# Mutating a nanobody against a MoaD/ThiS family protein

Target, a MoaD/ThiS family protein from Eubacteriales (possibly one domain of it): MALIRFLAPFNKITKVDSLQLDVKSIREMAGELVNIFGKEMDVILNKEGELSPGIVILVNRRNAHTLKGADTVLQEDSEVIIVPYIYGG

Starting nanobody: QVQLQESGGGLVQAGGSLRLSCAASGTESSIFTMGWYRQAPGKERELVASIYIDGDIRYADSVKGRFTISRDNAKNTVYLQMNSLKPEDTAVYYCAVLRELTDRGSPYRFYWGQGTQVTVSS

Predicted complex (target, then binder):
């Protein structure tokens, strides 16, 4: 199970700070989060199915944009952190 | 090892009502969120209604005003009262719960039921 952590404002949508999911990619994770929490989580992928430029996804502390984007593989012990691109800045 | 038992599905004429229930067993810790999801043939599973332990309730726009979710925390049971049913409400309805894995709030895990068929005839 991957561990998904939500920073503000995403933790206001989910009402939890972290969640374990059995997902094998960022694309699968994005679909499952919409399935679970509804259309307000439909911000991770753009309409072309690629990782939205307005969101930073860290997979084991590495930016998914520098990996395989939405097709980045998740392993059983992966830690995924979801944060808005301009949140820290 | 959360086990979910759905009941209350069936065949009903348009305009009718059904009440779904789902009891969660196999857990001693609090269930944070309970909810109902549905999947029609050829469609993706979608949220219908969810109710959080703090009392926050979320509905899909397509069911708002017609469906009412409630929970009985003592029985770990969630209910969905479905009124003014339409043929487009036909789907397999799934119960689901979000449960904390520790007594400290996080992390959480999501558990699905096996589903119950709701068929609304015109």

The site spans a target strand (Ser18 to Gln20), the exposed Lys15 and Val16 just before it, and a helix bearing Ile36. The nanobody's CDR3 pairs with the strand through the backbone of Tyr108, its CDR2 surrounds Lys15, and its framework Tyr37 meets Ile36. Numbering is sequential along each chain, not by an antibody scheme.

All structures and binding outcomes here are computed, and none is measured. Each mutant is built on the best design so far and compared with it.

## Leu98→Gln

The Leu98→Gln mutation is predicted to hurt binding. This CDR3 leucine grazes the target's Val16, Leu19 and Phe37. The mutant cannot be placed reliably, but a polar amide plausibly suits those oily neighbours poorly. Leucine stays.

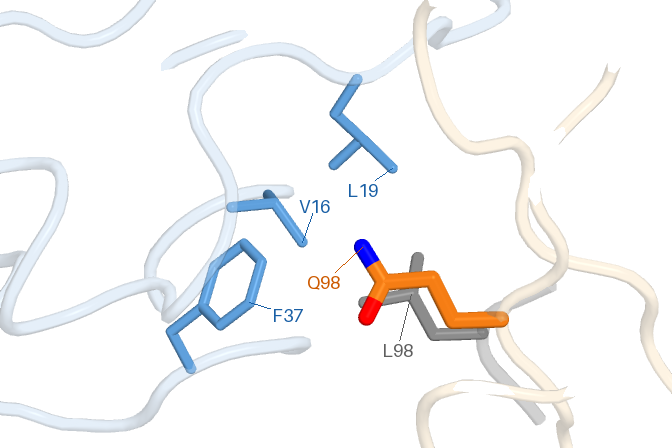
Leu98→Gln near target Val16, Leu19 and Phe37, with the old side chain gray, the new one orange and target residues blue. Throughout, dashed lines are the polar contacts of just the one model drawn; a bond that most other predictions lack is treated as absent in the text.

## Phe32→Trp

With Phe32→Trp, predicted binding is about unchanged. The CDR1 phenylalanine rests against target Lys15 and Val16. The mutant's pose is uncertain, so what the larger ring touches is unknown, and it is not adopted.

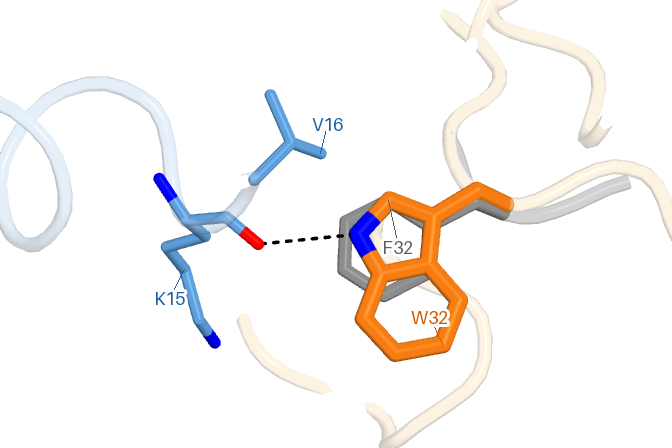
Phe32→Trp beside target Lys15 and Val16.

## Asp54→Trp

Asp54→Trp loosens the modelled hold on the target. The CDR2 aspartate forms a salt bridge with target Lys15, which tryptophan cannot do. That is a likely cost, though no dependable pose confirms it. Aspartate stays.

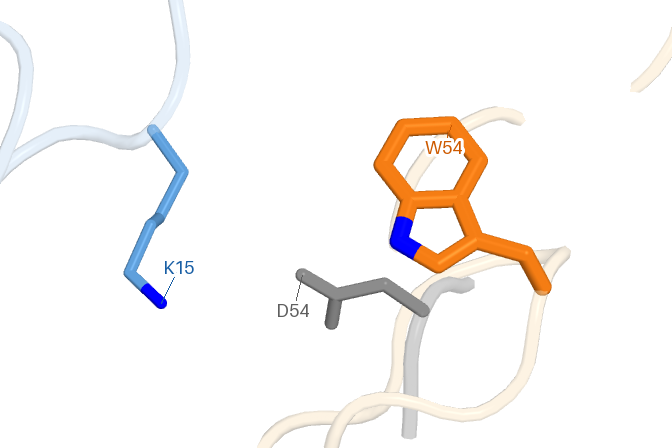
Asp54→Trp beside target Lys15.

## Leu98→Phe

The Leu98→Phe mutation harms predicted binding and leaves the pose unresolved. Since glutamine also fares worse, the spot by target Val16, Leu19 and Phe37 may need leucine's shape as well as its hydrophobicity. Leucine again stays.

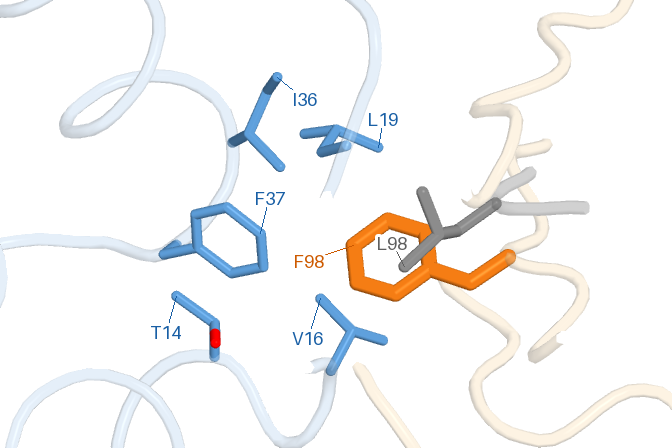
Leu98→Phe with target Thr14, Val16, Leu19, Ile36 and Phe37.

## Phe110→Val

With Phe110→Val, predicted binding improves greatly. Both side chains lie against target Ile36 from CDR3. Elsewhere, framework Arg45 gains a salt bridge to target Glu32, while the binder's Phe32 leaves target Lys15 and its Tyr37 leaves target Asn35. The compact valine may let the nanobody settle better against the helix. This mutant becomes the best design so far.

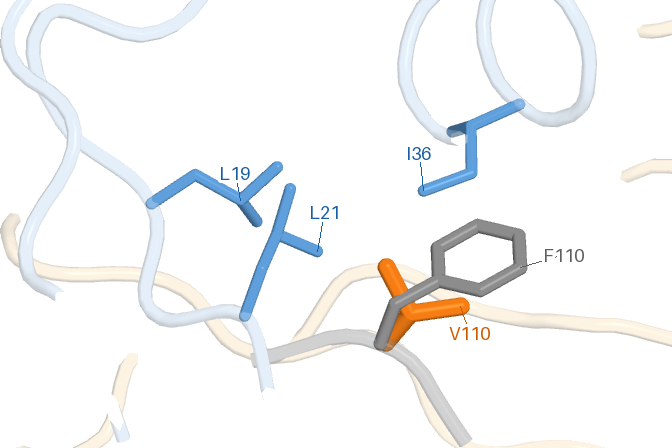
Phe110→Val with target Leu19, Leu21 and Ile36.

## Ser106→Tyr

Ser106→Tyr makes the computed grip looser. The CDR3 serine hydrogen-bonds to target Ser18, whereas tyrosine only brushes it. The bulky ring may fit poorly beside the strand, and it is dropped.

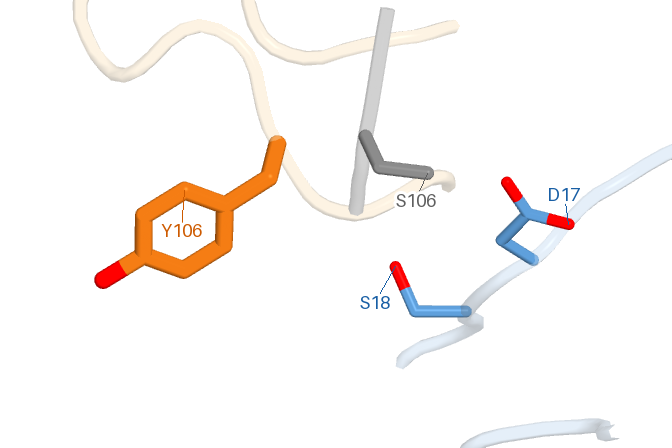
Ser106→Tyr near target Asp17 and Ser18.

## Leu101→His

The Leu101→His mutation is predicted to help binding. In CDR3, leucine packs against target Gln20, but histidine hardly reaches it. The binder's Arg109 now leans on Gln20 and its Arg45 gains a backbone hydrogen bond with target Asn35, while its Ser106 loses the bond to Ser18. Histidine's own contact does not explain the gain, which may be indirect. It is carried forward.

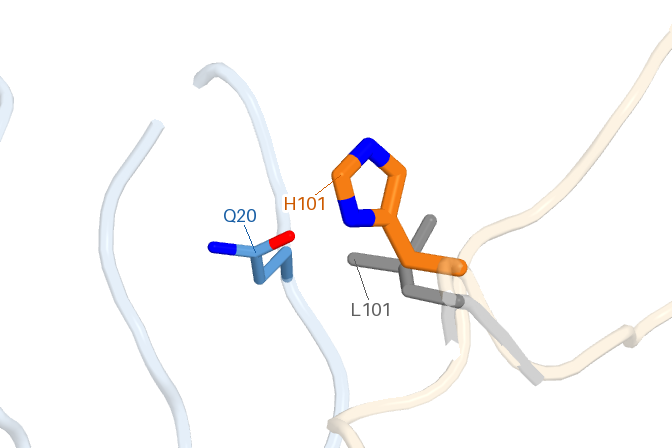
Leu101→His beside target Gln20.

## Tyr52→Leu

With Tyr52→Leu, predicted binding deteriorates. The CDR2 tyrosine contacts target Lys15 and Phe37, and leucine keeps only Lys15. The binder's Leu98 picks up target Ile36, but its Arg45 loses its hydrogen bonds with Asn35. A broad ring seems to cover this patch better, and tyrosine stays.

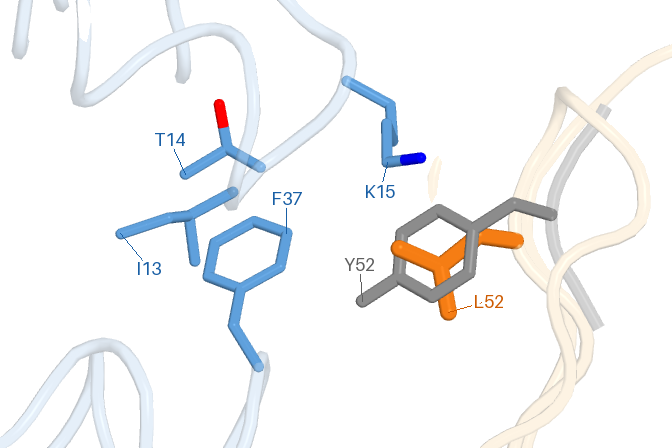
Tyr52→Leu with target Ile13, Thr14, Lys15 and Phe37.

## Arg109→Ile

Arg109→Ile leaves the modelled hold far looser. The CDR3 arginine lies along target Met1 and Gln20 and hydrogen-bonds to the latter. Isoleucine retains only the packing on Gln20, and the binder's Arg45 lets go of target Asn35. Arginine's reach and polar tip both appear useful, so it stays.

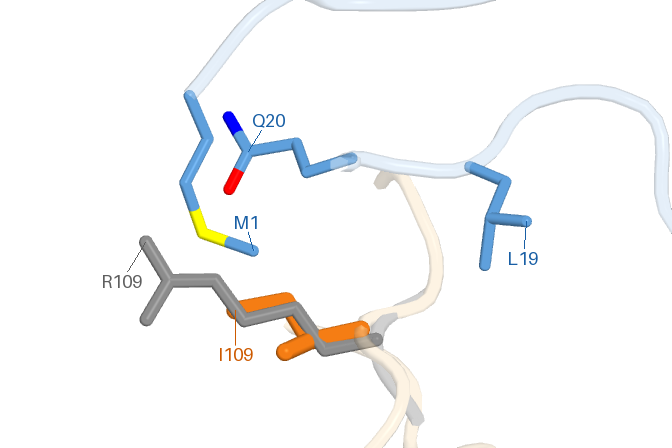
Arg109→Ile with target Met1, Leu19 and Gln20.

## Tyr52→Ser

The Tyr52→Ser mutation is expected to hurt binding severely. Serine makes no lasting contact where tyrosine touches target Lys15 and Phe37. The binder's Arg58 gains packing on target Ile13, but its Asp54 stops packing on Lys15 and its Arg45 again loses Asn35. As with leucine, the missing ring is the likely cause, and the mutant is discarded.

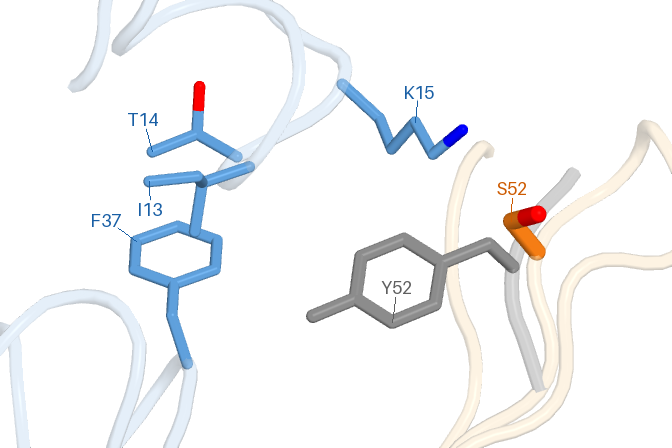
Tyr52→Ser with target Ile13, Thr14, Lys15 and Phe37.

## Arg58→Met, His101→Thr and Tyr108→Trp

With Arg58→Met, His101→Thr and Tyr108→Trp together, predicted binding deteriorates sharply. Beforehand, Arg58 hydrogen-bonds to the backbone of target Ile13, despite sitting near the like-charged Lys15. His101 skims target Gln20, and Tyr108 covers Val16 and Leu19 while pairing with Gln20's backbone. The mutant has no trustworthy pose, and no single mutation can be blamed. None is kept.

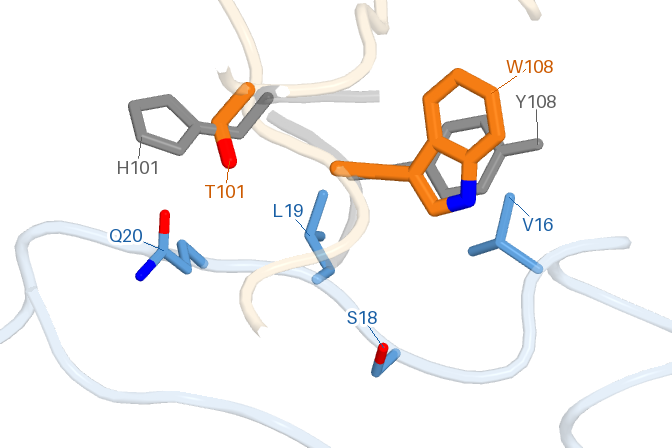
Tyr108→Trp and His101→Thr with target Val16, Ser18, Leu19 and Gln20.

## Phe32→Glu, Thr33→Gly and Ser106→Gly

Together, Phe32→Glu, Thr33→Gly and Ser106→Gly tighten the predicted hold. By now, none of the replaced residues touches the target consistently. The binder's new Glu32 packs against target Lys15 and Val16, the glycines make no stable contact, and its Leu98 slips off target Leu19. An acid near lysine is reasonable, although no salt bridge appears, and glycine may let the loops relax. The credit cannot be divided, and all three are carried forward.

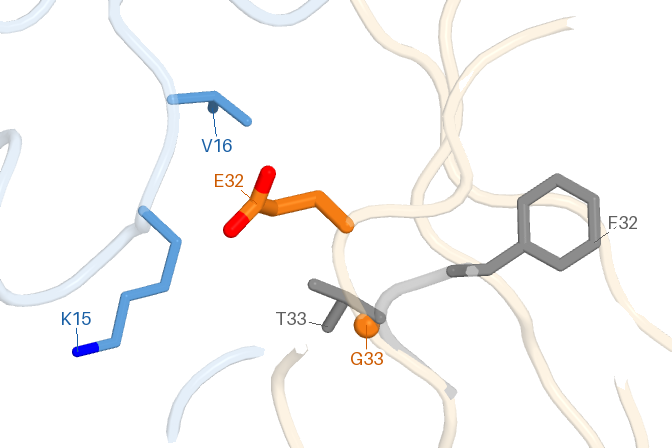
Phe32→Glu and Thr33→Gly near target Lys15 and Val16.

## Val110→Phe

The Val110→Phe reversal hurts computed binding. Either residue packs against target Ile36, so the contacts alone do not explain the difference. Still, valine is now preferred in two backgrounds, which suggests that the ring is too bulky here. Valine stays.

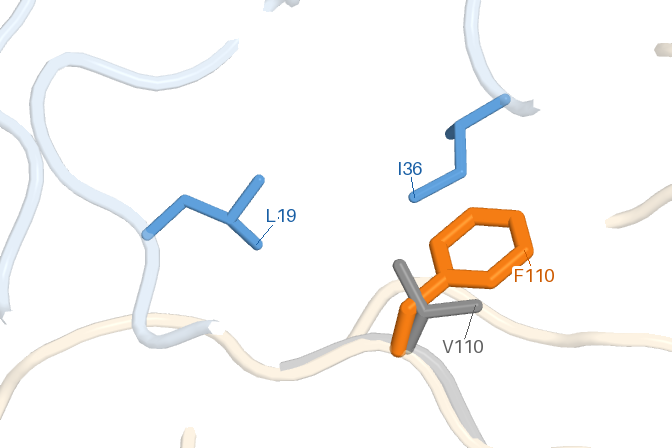
Val110→Phe with target Leu19 and Ile36.

## Tyr52→Leu, with Glu32 in the binder

With Tyr52→Leu in this newer background, predicted binding falls steeply. Leucine touches target Lys15 as tyrosine does, but the binder's Glu32 comes off Lys15 and Val16, and its Asp56 stops packing on Lys15. The ring may help to position its neighbours around the lysine. Tyrosine is retained.

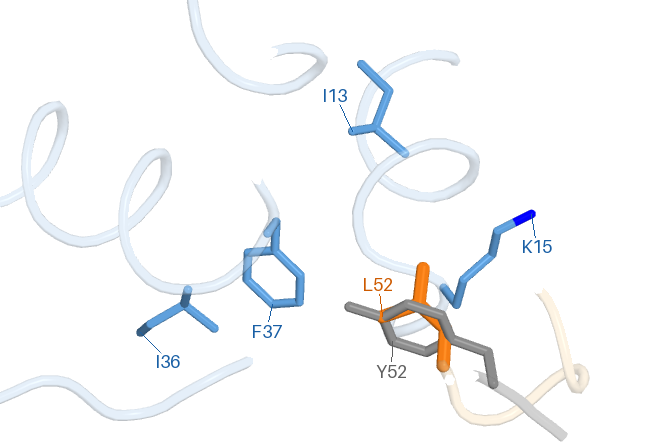
Tyr52→Leu with target Ile13, Lys15, Ile36 and Phe37.

## His101→Ile

His101→Ile leaves the modelled grip neither clearly tighter nor looser. Isoleucine packs on target Gln20, which histidine only grazes, and the binder's Pro107 gains contact with Ser18. However, its Arg109 stops packing on Gln20, so the changes may cancel. Histidine stays.

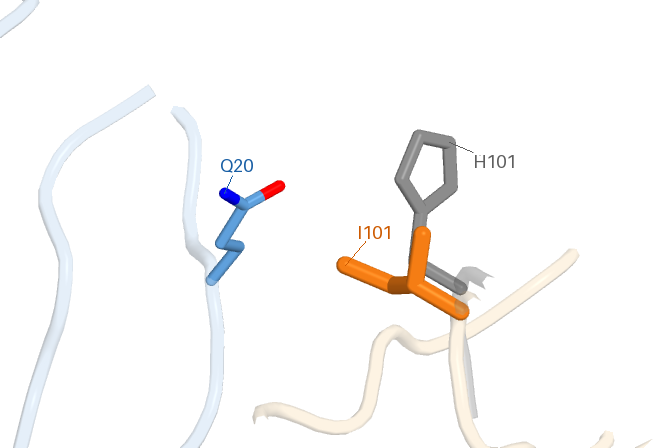
His101→Ile beside target Gln20.

## Glu28→Thr

The Glu28→Thr mutation is roughly neutral for predicted binding. Neither residue at this CDR1 position engages the target steadily. The binder's Pro107 gains contact with target Ser18 without evident benefit, and glutamate stays.

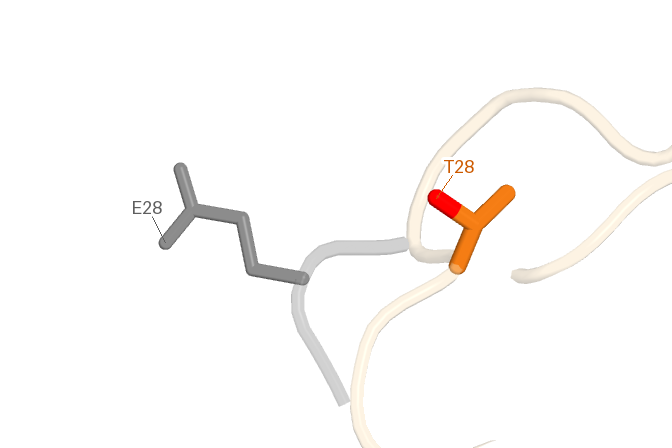
Glu28→Thr, with the old binder laid onto the new pose and no target residue close enough to draw.

## Ser30→Gly

With Ser30→Gly, predicted binding stays much the same. This CDR1 position has no persistent target contact before or after, so there is probably little to gain or lose. Serine stays.

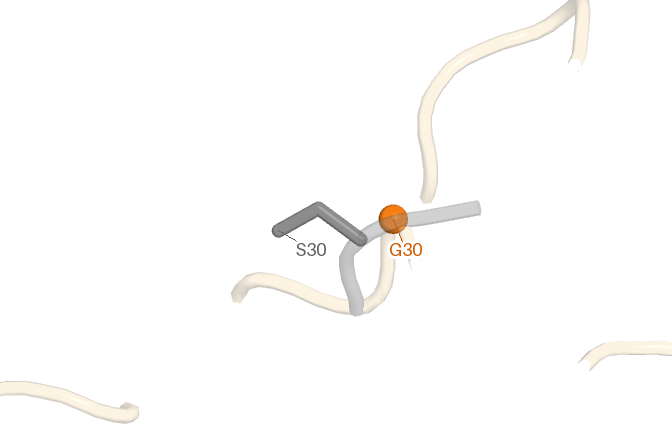
Ser30→Gly, with no target residue close enough to draw.

## The resulting design

The best design overall carries Phe32→Glu, Thr33→Gly, Leu101→His, Ser106→Gly and Phe110→Val. It is predicted to bind far better than the starting nanobody, with a confidently modelled interface.

Final sequence: QVQLQESGGGLVQAGGSLRLSCAASGTESSIEGMGWYRQAPGKERELVASIYIDGDIRYADSVKGRFTISRDNAKNTVYLQMNSLKPEDTAVYYCAVLREHTDRGGPYRVYWGQGTQVTVSS

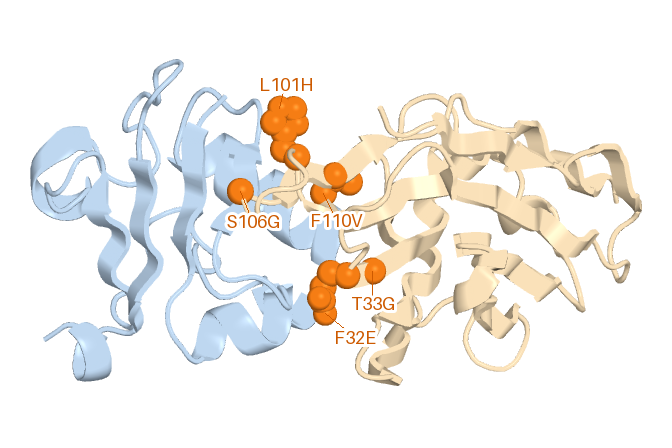
The whole final complex, with the target pale blue, the binder pale orange and side chains that differ from the start as orange spheres.

## What this target wants from a binder

Around target Lys15, the predictions favor an aromatic ring among acids. The binder's Tyr52 packs on the lysine, Asp54 and Asp56 form salt bridges with it, and Glu32 lies against it and Val16.

Along the target strand, they favor a long side chain with a polar tip: the binder's Arg109 reaches Met1 and hydrogen-bonds to Gln20. Next to it, Tyr108 pairs with the backbone of Ser18 and Gln20. Histidine and isoleucine serve about equally at binder position 101.

At target Val16 and Ile36, they favor modest aliphatic side chains, the binder's Leu98 and Val110 respectively. The framework completes the modelled interface, with Tyr37 on target Ile36, Arg45 on Glu32 and Asn35, and Asp61 on Lys39, though these binder positions are not varied.

The predictions argue against aromatic bulk at binder positions 98, 106 and 110, glutamine at 98, and giving up Tyr52, Asp54 or Arg109 for the residues tried.